# Tuning a minibinder against chloramphenicol acetyltransferase

The target is bacterial chloramphenicol acetyltransferase.

Target sequence: MKLYPAMLYYLATIVNHHPEFRTAINQAGELGIYDEMIPSYTIFHEDTETFSDLWTEYVPNIEEFSRAYENDIQLYGSNHGMIGKPDVPENVFTVSMIPWSTFESFNLNLQKGYSYLIPIFTLGKYYEEDGRIVLPLAVQVHHAVCDGFHICRFVNELQELINS

Starting binder: QASIRPLSEELRKRVESFGSSDELSLAPFIRYDAKEAKKFGLDDPNNDDYGFSKGKVSLERFAEYLQKIVQWKAKMQAQ

This is the structural model for those sequences.
């Protein structure tokens, strides 16, 4: 099983278990909690050294999700431009991966005046440390809906899913 | 159309009292012991995790892209 679709599944599974990660302002300007979130994830085009975002419907089965991911890669993975798969749902959260670079911290500066409450996940380059493989995971949230307790609980649940 | 449920009035007022710049970031590490590493091929030096092994784009250029796509999603959602 490849790392990226597994991580997309695990992240989406926990996001969909906890309403604090699904609090948002919808297209109608309504502040509320989405019943379900869909992962929208970054892919890299080696030939142009550019990025695109795809999205894959969430299903609560890792093998089914992984197959849907591979199907979306086959259909849309060669599309260049920022939006690789059309008709992006409003209920997406963002996952990205930069596997050739590691980091100790990673922040995005969003333009002022935007109240973006949805979490942003970034995977870094994994490496060996003390006989284990470690993967950096940056989690950026809005403090109005999440605090350090929510992030730590999320990470602990993610670690448990990976170890199961 | 995505189904969204309203917040209670108390939660709505709490959320509205925060500024747009009140982001929180942490960068924890996820660990893979030998079993998990083998399951995902992380112990294989030839692992090509969806072509990412060939990318040489700077972290700054990646962050610029990520900022653009997240801001696009924010505008799409908050029309």
């Amino acid at each position: 099983m490849k790392l990226y679709p597994a991580m997309l599944y695990y992240l989406a599974t926990i996001v969909n278990h906890h309403p604090e990660f699904r609090t948002a302002i919808n297209q109608a300007g309504e502040l509320g909690i989405y019943d379900e979130m869909i992962p929208s994830y970054t892919i890299f085009h080696e030939d142009t050294e550019t990025f695109s975002d795809l999205w894959t419907e969430y299903v609560p089965n890792i093998e089914e999700f992984s197959r849907a991911y591979e199907n979306d890669i086959q259909l849309y993975g060669s599309n260049h431009g920022m939006i690789g798969k059309p008709d992006v749902p409003e209920n997406v959260f963002t996952v990205s991966m930069i596997p050739w670079s590691t980091f100790e911290s990673f922040n995005l500066n969003l333009q002022k005046g935007y109240s973006y409450l949805i979490p942003i996940f970034t995977l870094g380059k994994y490496y060996e440390e003390d006989g284990r493989i470690v993967l950096p995971l940056a989690v950026q949230v809005h403090h109005a809906v999440c605090d350090g307790f929510h992030i730590c609980r999320f990470v602990n649940e993610l670690q448990e899913l990976i170890n199961s | 159309q995505a189904s969204i449920r309203p917040l209670s009035e108390e939660l709505r007022k709490r959320v509205e009292s925060f500024g747009s710049s009140d982001e929180l970031s942490l960068a924890p590490f996820i660990r893979y012991d030998a079993k998990e590493a083998k399951k995902f091929g992380l112990d294989d030096p030839n692992n090509d995790d969806y072509g990412f092994s060939k990318g040489k784009v700077s972290l700054e250029r990646f962050a610029e892209y990520l900022q653009k796509i997240v801001q696009w999603k924010a505008k799409m959602q908050a029309q």

Every structure and outcome here is a computed prediction, and none has been checked at the bench.

## 1. Tyr65→Phe

Tyr65→Phe scores below the starting design, which remains the current lead. In the binder's third helix, either ring rests against target Thr42, Phe51, Ser52 and Met82. Only tyrosine also hydrogen-bonds to the target's Asp53 side chain and the Asp53 and Met82 backbone, so the missing hydroxyl probably explains the drop.

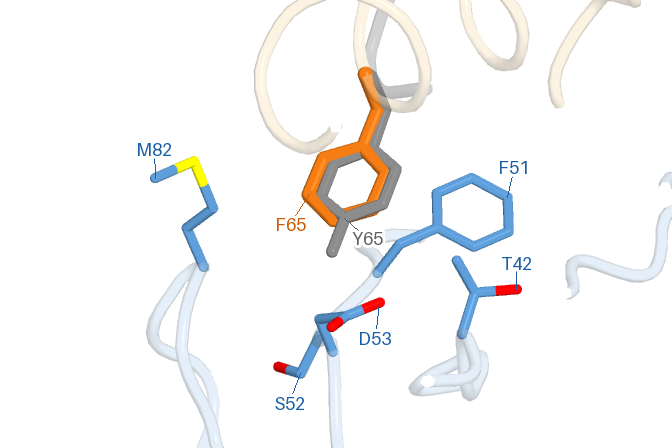
Tyr65→Phe, with the old side chain gray, the new one orange, and target residues including Phe51, Asp53 and Met82 blue. Only one of the repeated predictions is pictured each time, with dashes for its possible hydrogen bonds; a bond that most other predictions lack is treated as absent in the text.

## 2. Ser3→Asn + Tyr32→Glu + Gly55→Phe + Arg61→Tyr

This mutant scores far below the current lead and yields no reliable complex. Binder Tyr32, on the second strand, had been nestled among target Leu3, Ile133, Leu135 and Ile162. A carboxylate should suit that greasy patch poorly, though the other mutations may contribute.

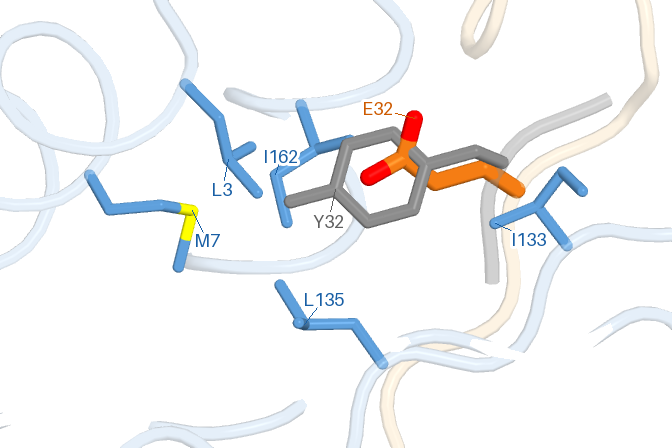
Tyr32→Glu beside target Leu3, Ile133, Leu135 and Ile162.

## 3. Glu23→Tyr + Tyr32→Phe + Asp33→Thr + Lys73→Arg

The modelled interaction gets much stronger, and this mutant becomes the current lead. On the binder's first strand, Glu23 hardly engaged the target, whereas Tyr23 lies against target Gln140 and His142 and hydrogen-bonds to the Tyr116 backbone. Binder Phe32 keeps the hydrophobic contacts of tyrosine, while Thr33 gives up contact with target Arg132.

In the third helix, Arg73 preserves lysine's salt bridge to target Asp53 and hydrogen bonds to Ser40 and Thr94, and also reaches Tyr116. The added contacts plausibly help, but no mutation can be credited alone.

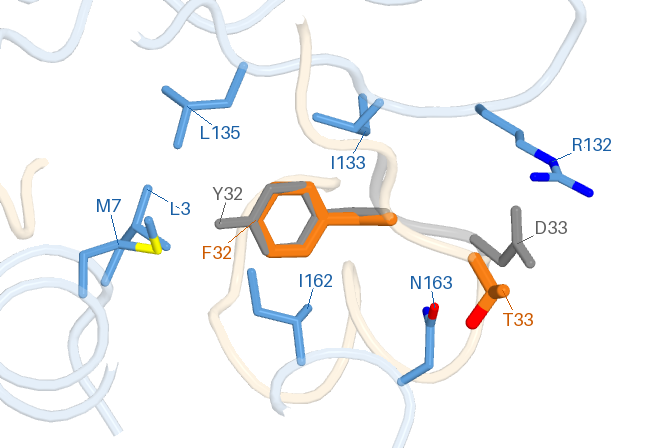
Tyr32→Phe + Asp33→Thr near target Leu3, Arg132, Ile133 and Ile162.

## 4. Phe18→Asn

Phe18→Asn scores about level with the current lead and is not kept. This binder loop loses its ring contact with target His143 and Ala144, and asparagine only grazes His142. The ring appears dispensable, although contacts also shift elsewhere.

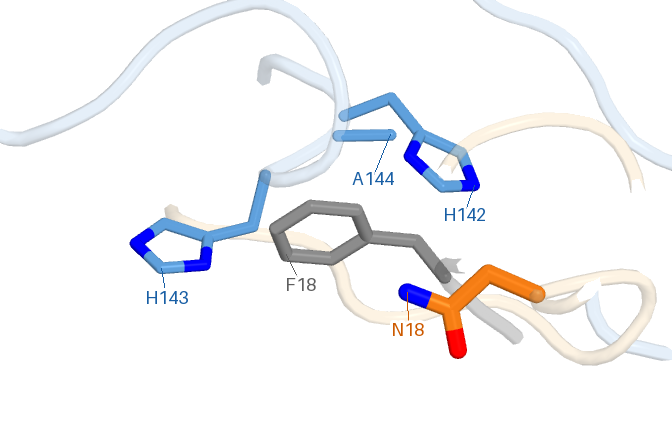
Phe18→Asn beside target His142, His143 and Ala144.

## 5. Phe18→Tyr + Glu36→Thr + Asp49→Asn + Gln67→Glu

The modelled interaction is essentially unchanged, so the lead stays. In the binder's loops, Tyr18 adds a hydrogen bond to target His143, and Asn49 to target Tyr126. In its helices, Thr36 loses some contact with target Asn163, while Glu67 still engages target Asn109. Extra hydrogen bonds may gain little when they merely replace bonds to water.

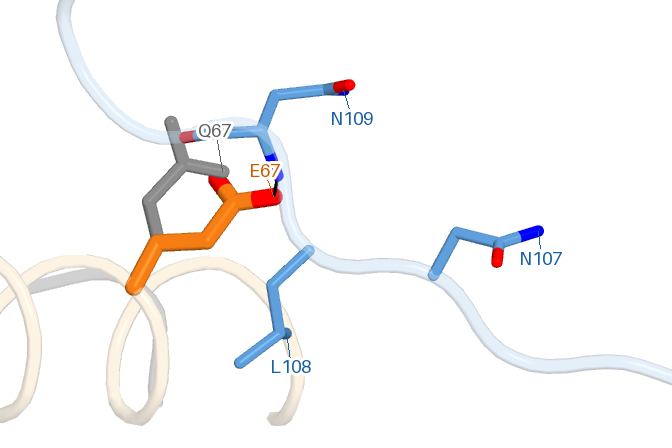
Gln67→Glu alongside target Asn107, Leu108 and Asn109.

## 6. Leu26→Asn + Phe40→Asp + Leu66→Val + Lys75→Ser

Together these score far below the current lead, with no dependable placement of the binder. Previously, binder Leu26 touched target Ile151, Phe40 covered target Met1, Leu3, Ala6 and Tyr10, Leu66 met target Phe106 and Leu108, and Lys75 leaned on target Tyr114. Losing nonpolar surface at so many sites is the likely problem.

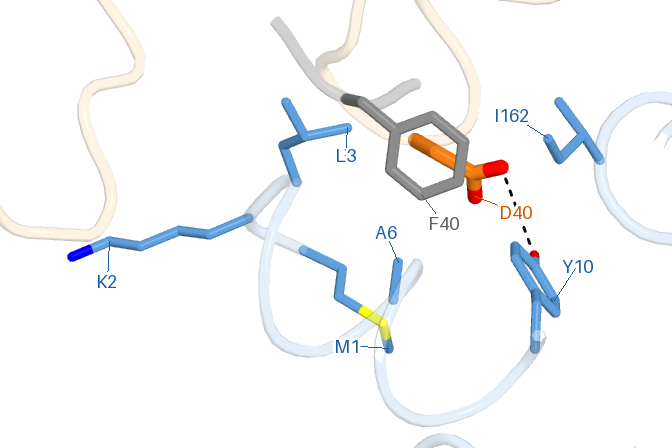
Phe40→Asp near target Met1, Leu3, Ala6 and Tyr10.

## 7. Ile30→Gln + Arg31→Ser + Asp49→Asn + Phe62→Arg

Here the modelled interaction gets much weaker. In the binder's third helix, Phe62 filled a pocket of target Phe51, Ser96, Met97, Ile98, Phe106 and Thr122, of which arginine retains only Phe51. On the second strand, Gln30 keeps its backbone pairing but loses target Leu137. New hydrogen bonds from binder Gln30 and Ser31 apparently cannot offset the lost hydrophobic contact. Asp49→Asn, tolerated in mutant 5, is a less likely cause.

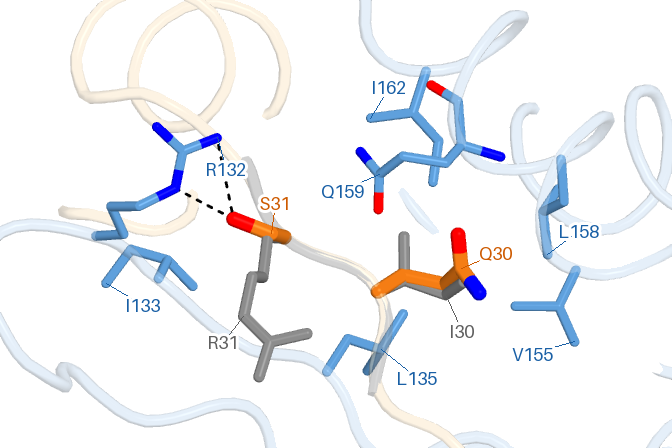
Ile30→Gln + Arg31→Ser with target Arg132, Leu135, Leu158 and Gln159.

## 8. Pro6→Ala + Arg31→Met + Phe32→Ala + Gln71→His

This combination scores far below the current lead, and its bound arrangement is too uncertain to interpret. Alanine at binder position 32 cannot fill the space between target Leu3, Ile133, Leu135 and Ile162. As in mutant 2, removing that ring is a reasonable but unisolated suspect.

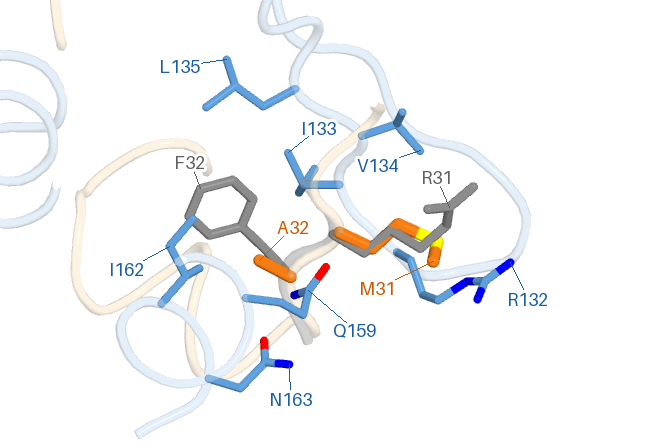
Phe32→Ala + Arg31→Met near target Ile133, Leu135, Gln159 and Ile162.

## 9. Pro28→Asn

With Pro28→Asn the modelled interaction holds steady, and the lead is retained. Between the binder's strands, either residue pairs with the target Leu137 backbone and touches Val155. Asparagine's additional hydrogen bond to that backbone brings no evident benefit.

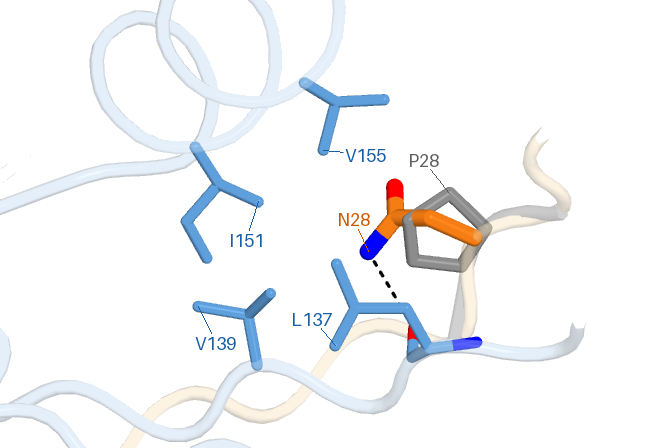
Pro28→Asn beside target Leu137 and Val155.

## 10. Gly19→Ala

Gly19→Ala scores much the same as the current lead and is set aside. This binder loop residue bonds to target His142 through its backbone, which alanine also does, and the methyl group finds no new partner.

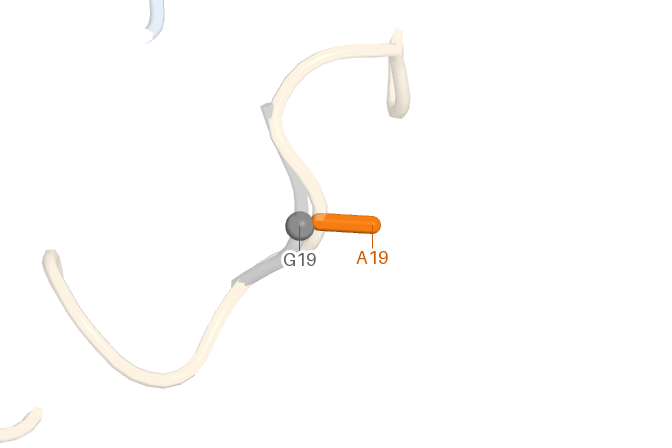
Gly19→Ala, with no target residue near enough to be drawn.

## 11. Leu7→Tyr + Tyr23→Leu + Ser53→Lys + Leu59→Ile

The modelled interaction gets weaker. Binder loop residue Leu7 touched target Thr23, Leu31, Gly32 and Ile33, but the bulkier tyrosine keeps only Leu31. Binder Leu23 cannot make tyrosine's hydrogen bond to target Tyr116, and Lys53 loses serine's bond to target Glu46. Binder Ile59 preserves its contacts, so the other mutations look more responsible.

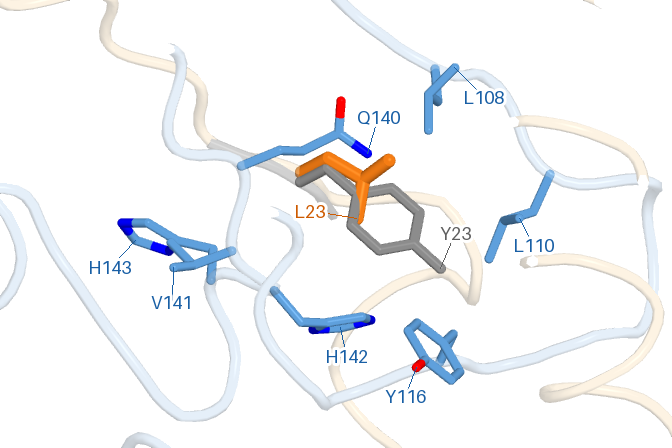
Tyr23→Leu among target Tyr116, Gln140 and His142.

## 12. Ser3→Glu + Asp49→Glu + Tyr50→Phe + Ser53→Asn

These loop mutations score on a par with the current lead and are not adopted. Binder Phe50 keeps tyrosine's contacts with target Leu3, Tyr4, Met97 and Tyr126. Binder Glu49 gains a bond to the target Tyr4 backbone, but Glu3 brings like charge near target Asp35, and Asn53 lets go of target Glu46. Small gains and losses may cancel.

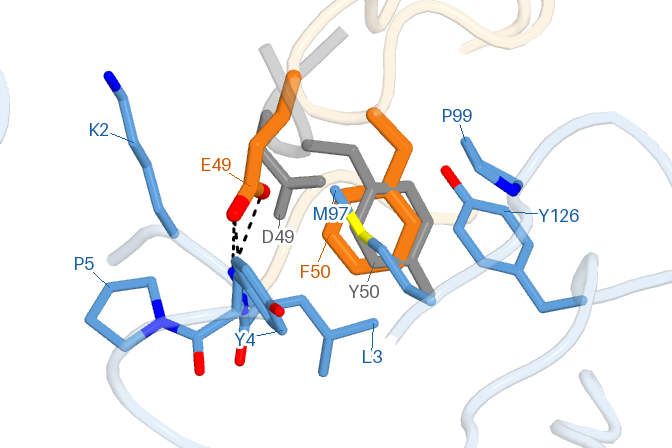
Tyr50→Phe + Asp49→Glu near target Leu3, Tyr4, Met97 and Tyr126.

## 13. Arg5→Leu + Lys39→Ile + Ser58→Phe + Lys75→Ile

A much weaker modelled interaction results. In the binder's N-terminal loop, Leu5 keeps the backbone pairing with target Ile33 but forfeits arginine's salt bridge to Asp35. Binder Phe58 settles onto target Phe44 and Glu49, while its neighbour Val57 loses target Phe44 and Phe51. Both the lost charge pair and this apparent displacement could matter.

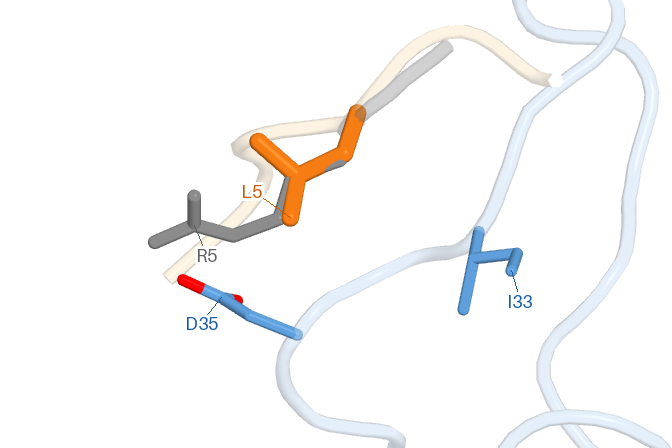
Arg5→Leu next to target Ile33 and Asp35.

## 14. Ile69→Leu

Ile69→Leu roughly ties with the current lead, which stays. Both isomers reach target Asp53 and Met82 from the binder's third helix. Binder Tyr65 loses its bond to the target Asp53 side chain, suggesting that this bond alone does not explain mutant 1.

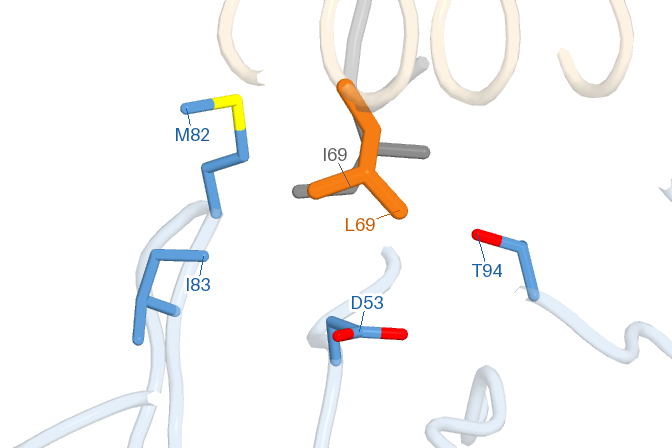
Ile69→Leu beside target Asp53, Met82, Ile83 and Thr94.

## 15. Ile4→Leu + Asp22→Ser + Leu26→Tyr + Tyr50→Ser

This set scores below the current lead. Binder positions 4, 22 and 26 keep or extend their contacts, but Ser50 abandons target Leu3, Tyr4 and Tyr126 and only skims Met97. Since phenylalanine was tolerated there, losing the ring is the most plausible cause.

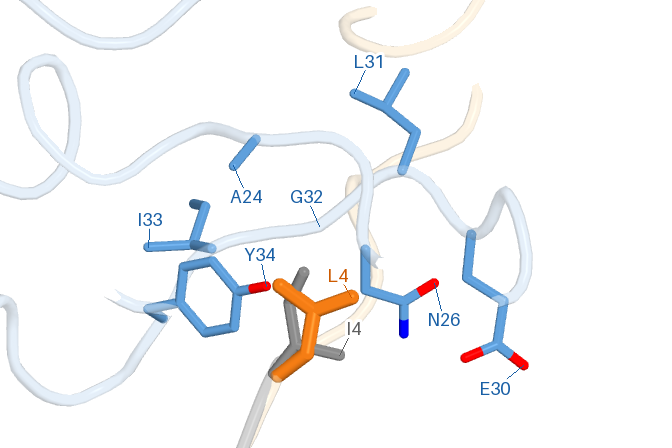
Ile4→Leu with target Asn26, Glu30, Gly32, Ile33 and Tyr34.

## 16. Gln71→Asn

Gln71→Asn leaves the modelled interaction about where it was and is not carried forward. The shorter side chain, in the binder's third helix, draws back from target Leu110 and Gln111 and loses its bond to the Gln111 backbone. Those contacts seem to contribute little.

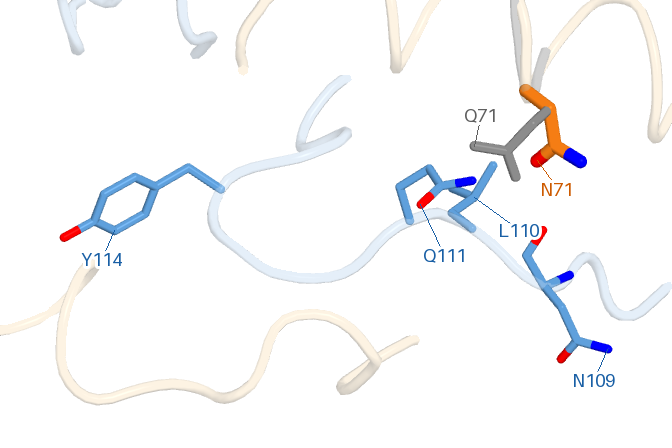
Gln71→Asn near target Asn109, Leu110 and Gln111.

## 17. Lys68→Ala

Lys68→Ala scores above the current lead and replaces it. This position in the binder's third helix only brushes target Met82 before and after, so its own contacts do not explain the gain. Elsewhere, binder Phe52 trades target Phe44 for Lys125 and Tyr126, though any causal link is uncertain.

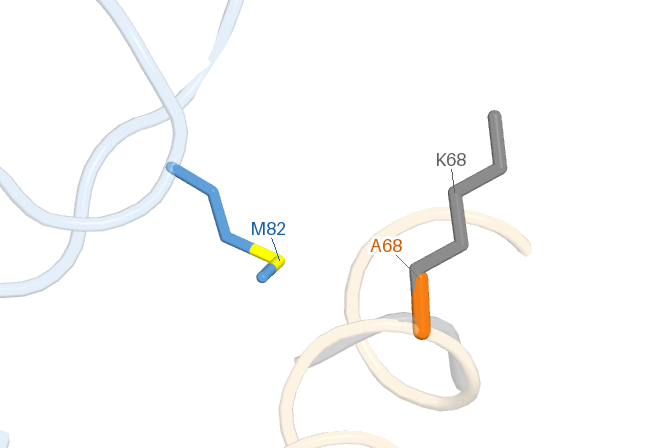
Lys68→Ala beside target Met82.

## The best design and what the target favors

The best design carries Glu23→Tyr + Tyr32→Phe + Asp33→Thr + Lys68→Ala + Lys73→Arg. It scores far above the start and has a confidently predicted interface.

Final binder: QASIRPLSEELRKRVESFGSSDYLSLAPFIRFTAKEAKKFGLDDPNNDDYGFSKGKVSLERFAEYLQAIVQWRAKMQAQ

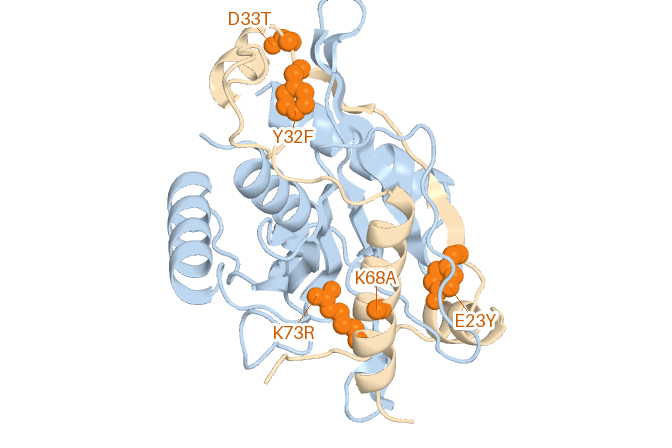
The whole final complex, with the target pale blue, the binder pale orange and side chains that differ from the start as orange spheres.

The predictions favor a binder whose residues 22 to 32 pair through their backbone with the target stretch from Ile133 to His143, while its third helix covers the surface around target Phe51, Asp53 and Phe106. Hydrophobic anchors appear central: aromatic rings at binder positions 32, 40, 50 and 62, supported by Leu7, Ile30 and Leu66. That evidence comes from combined mutations, so individual contributions remain uncertain.

Among the binder's polar contacts, the Tyr65 hydroxyl has the clearest support. The predictions also lean toward tyrosine at 23 and positive side chains at 5 and 73, facing target Asp35 and Asp53 respectively. Alanine is preferred to lysine at binder position 68, while 18, 19, 28, 69 and 71 tolerate the single mutations tried. The changes to avoid, by these predictions, are charging or shrinking the hydrophobic anchors, removing the Tyr65 hydroxyl and, probably, breaking the salt bridge to target Asp35.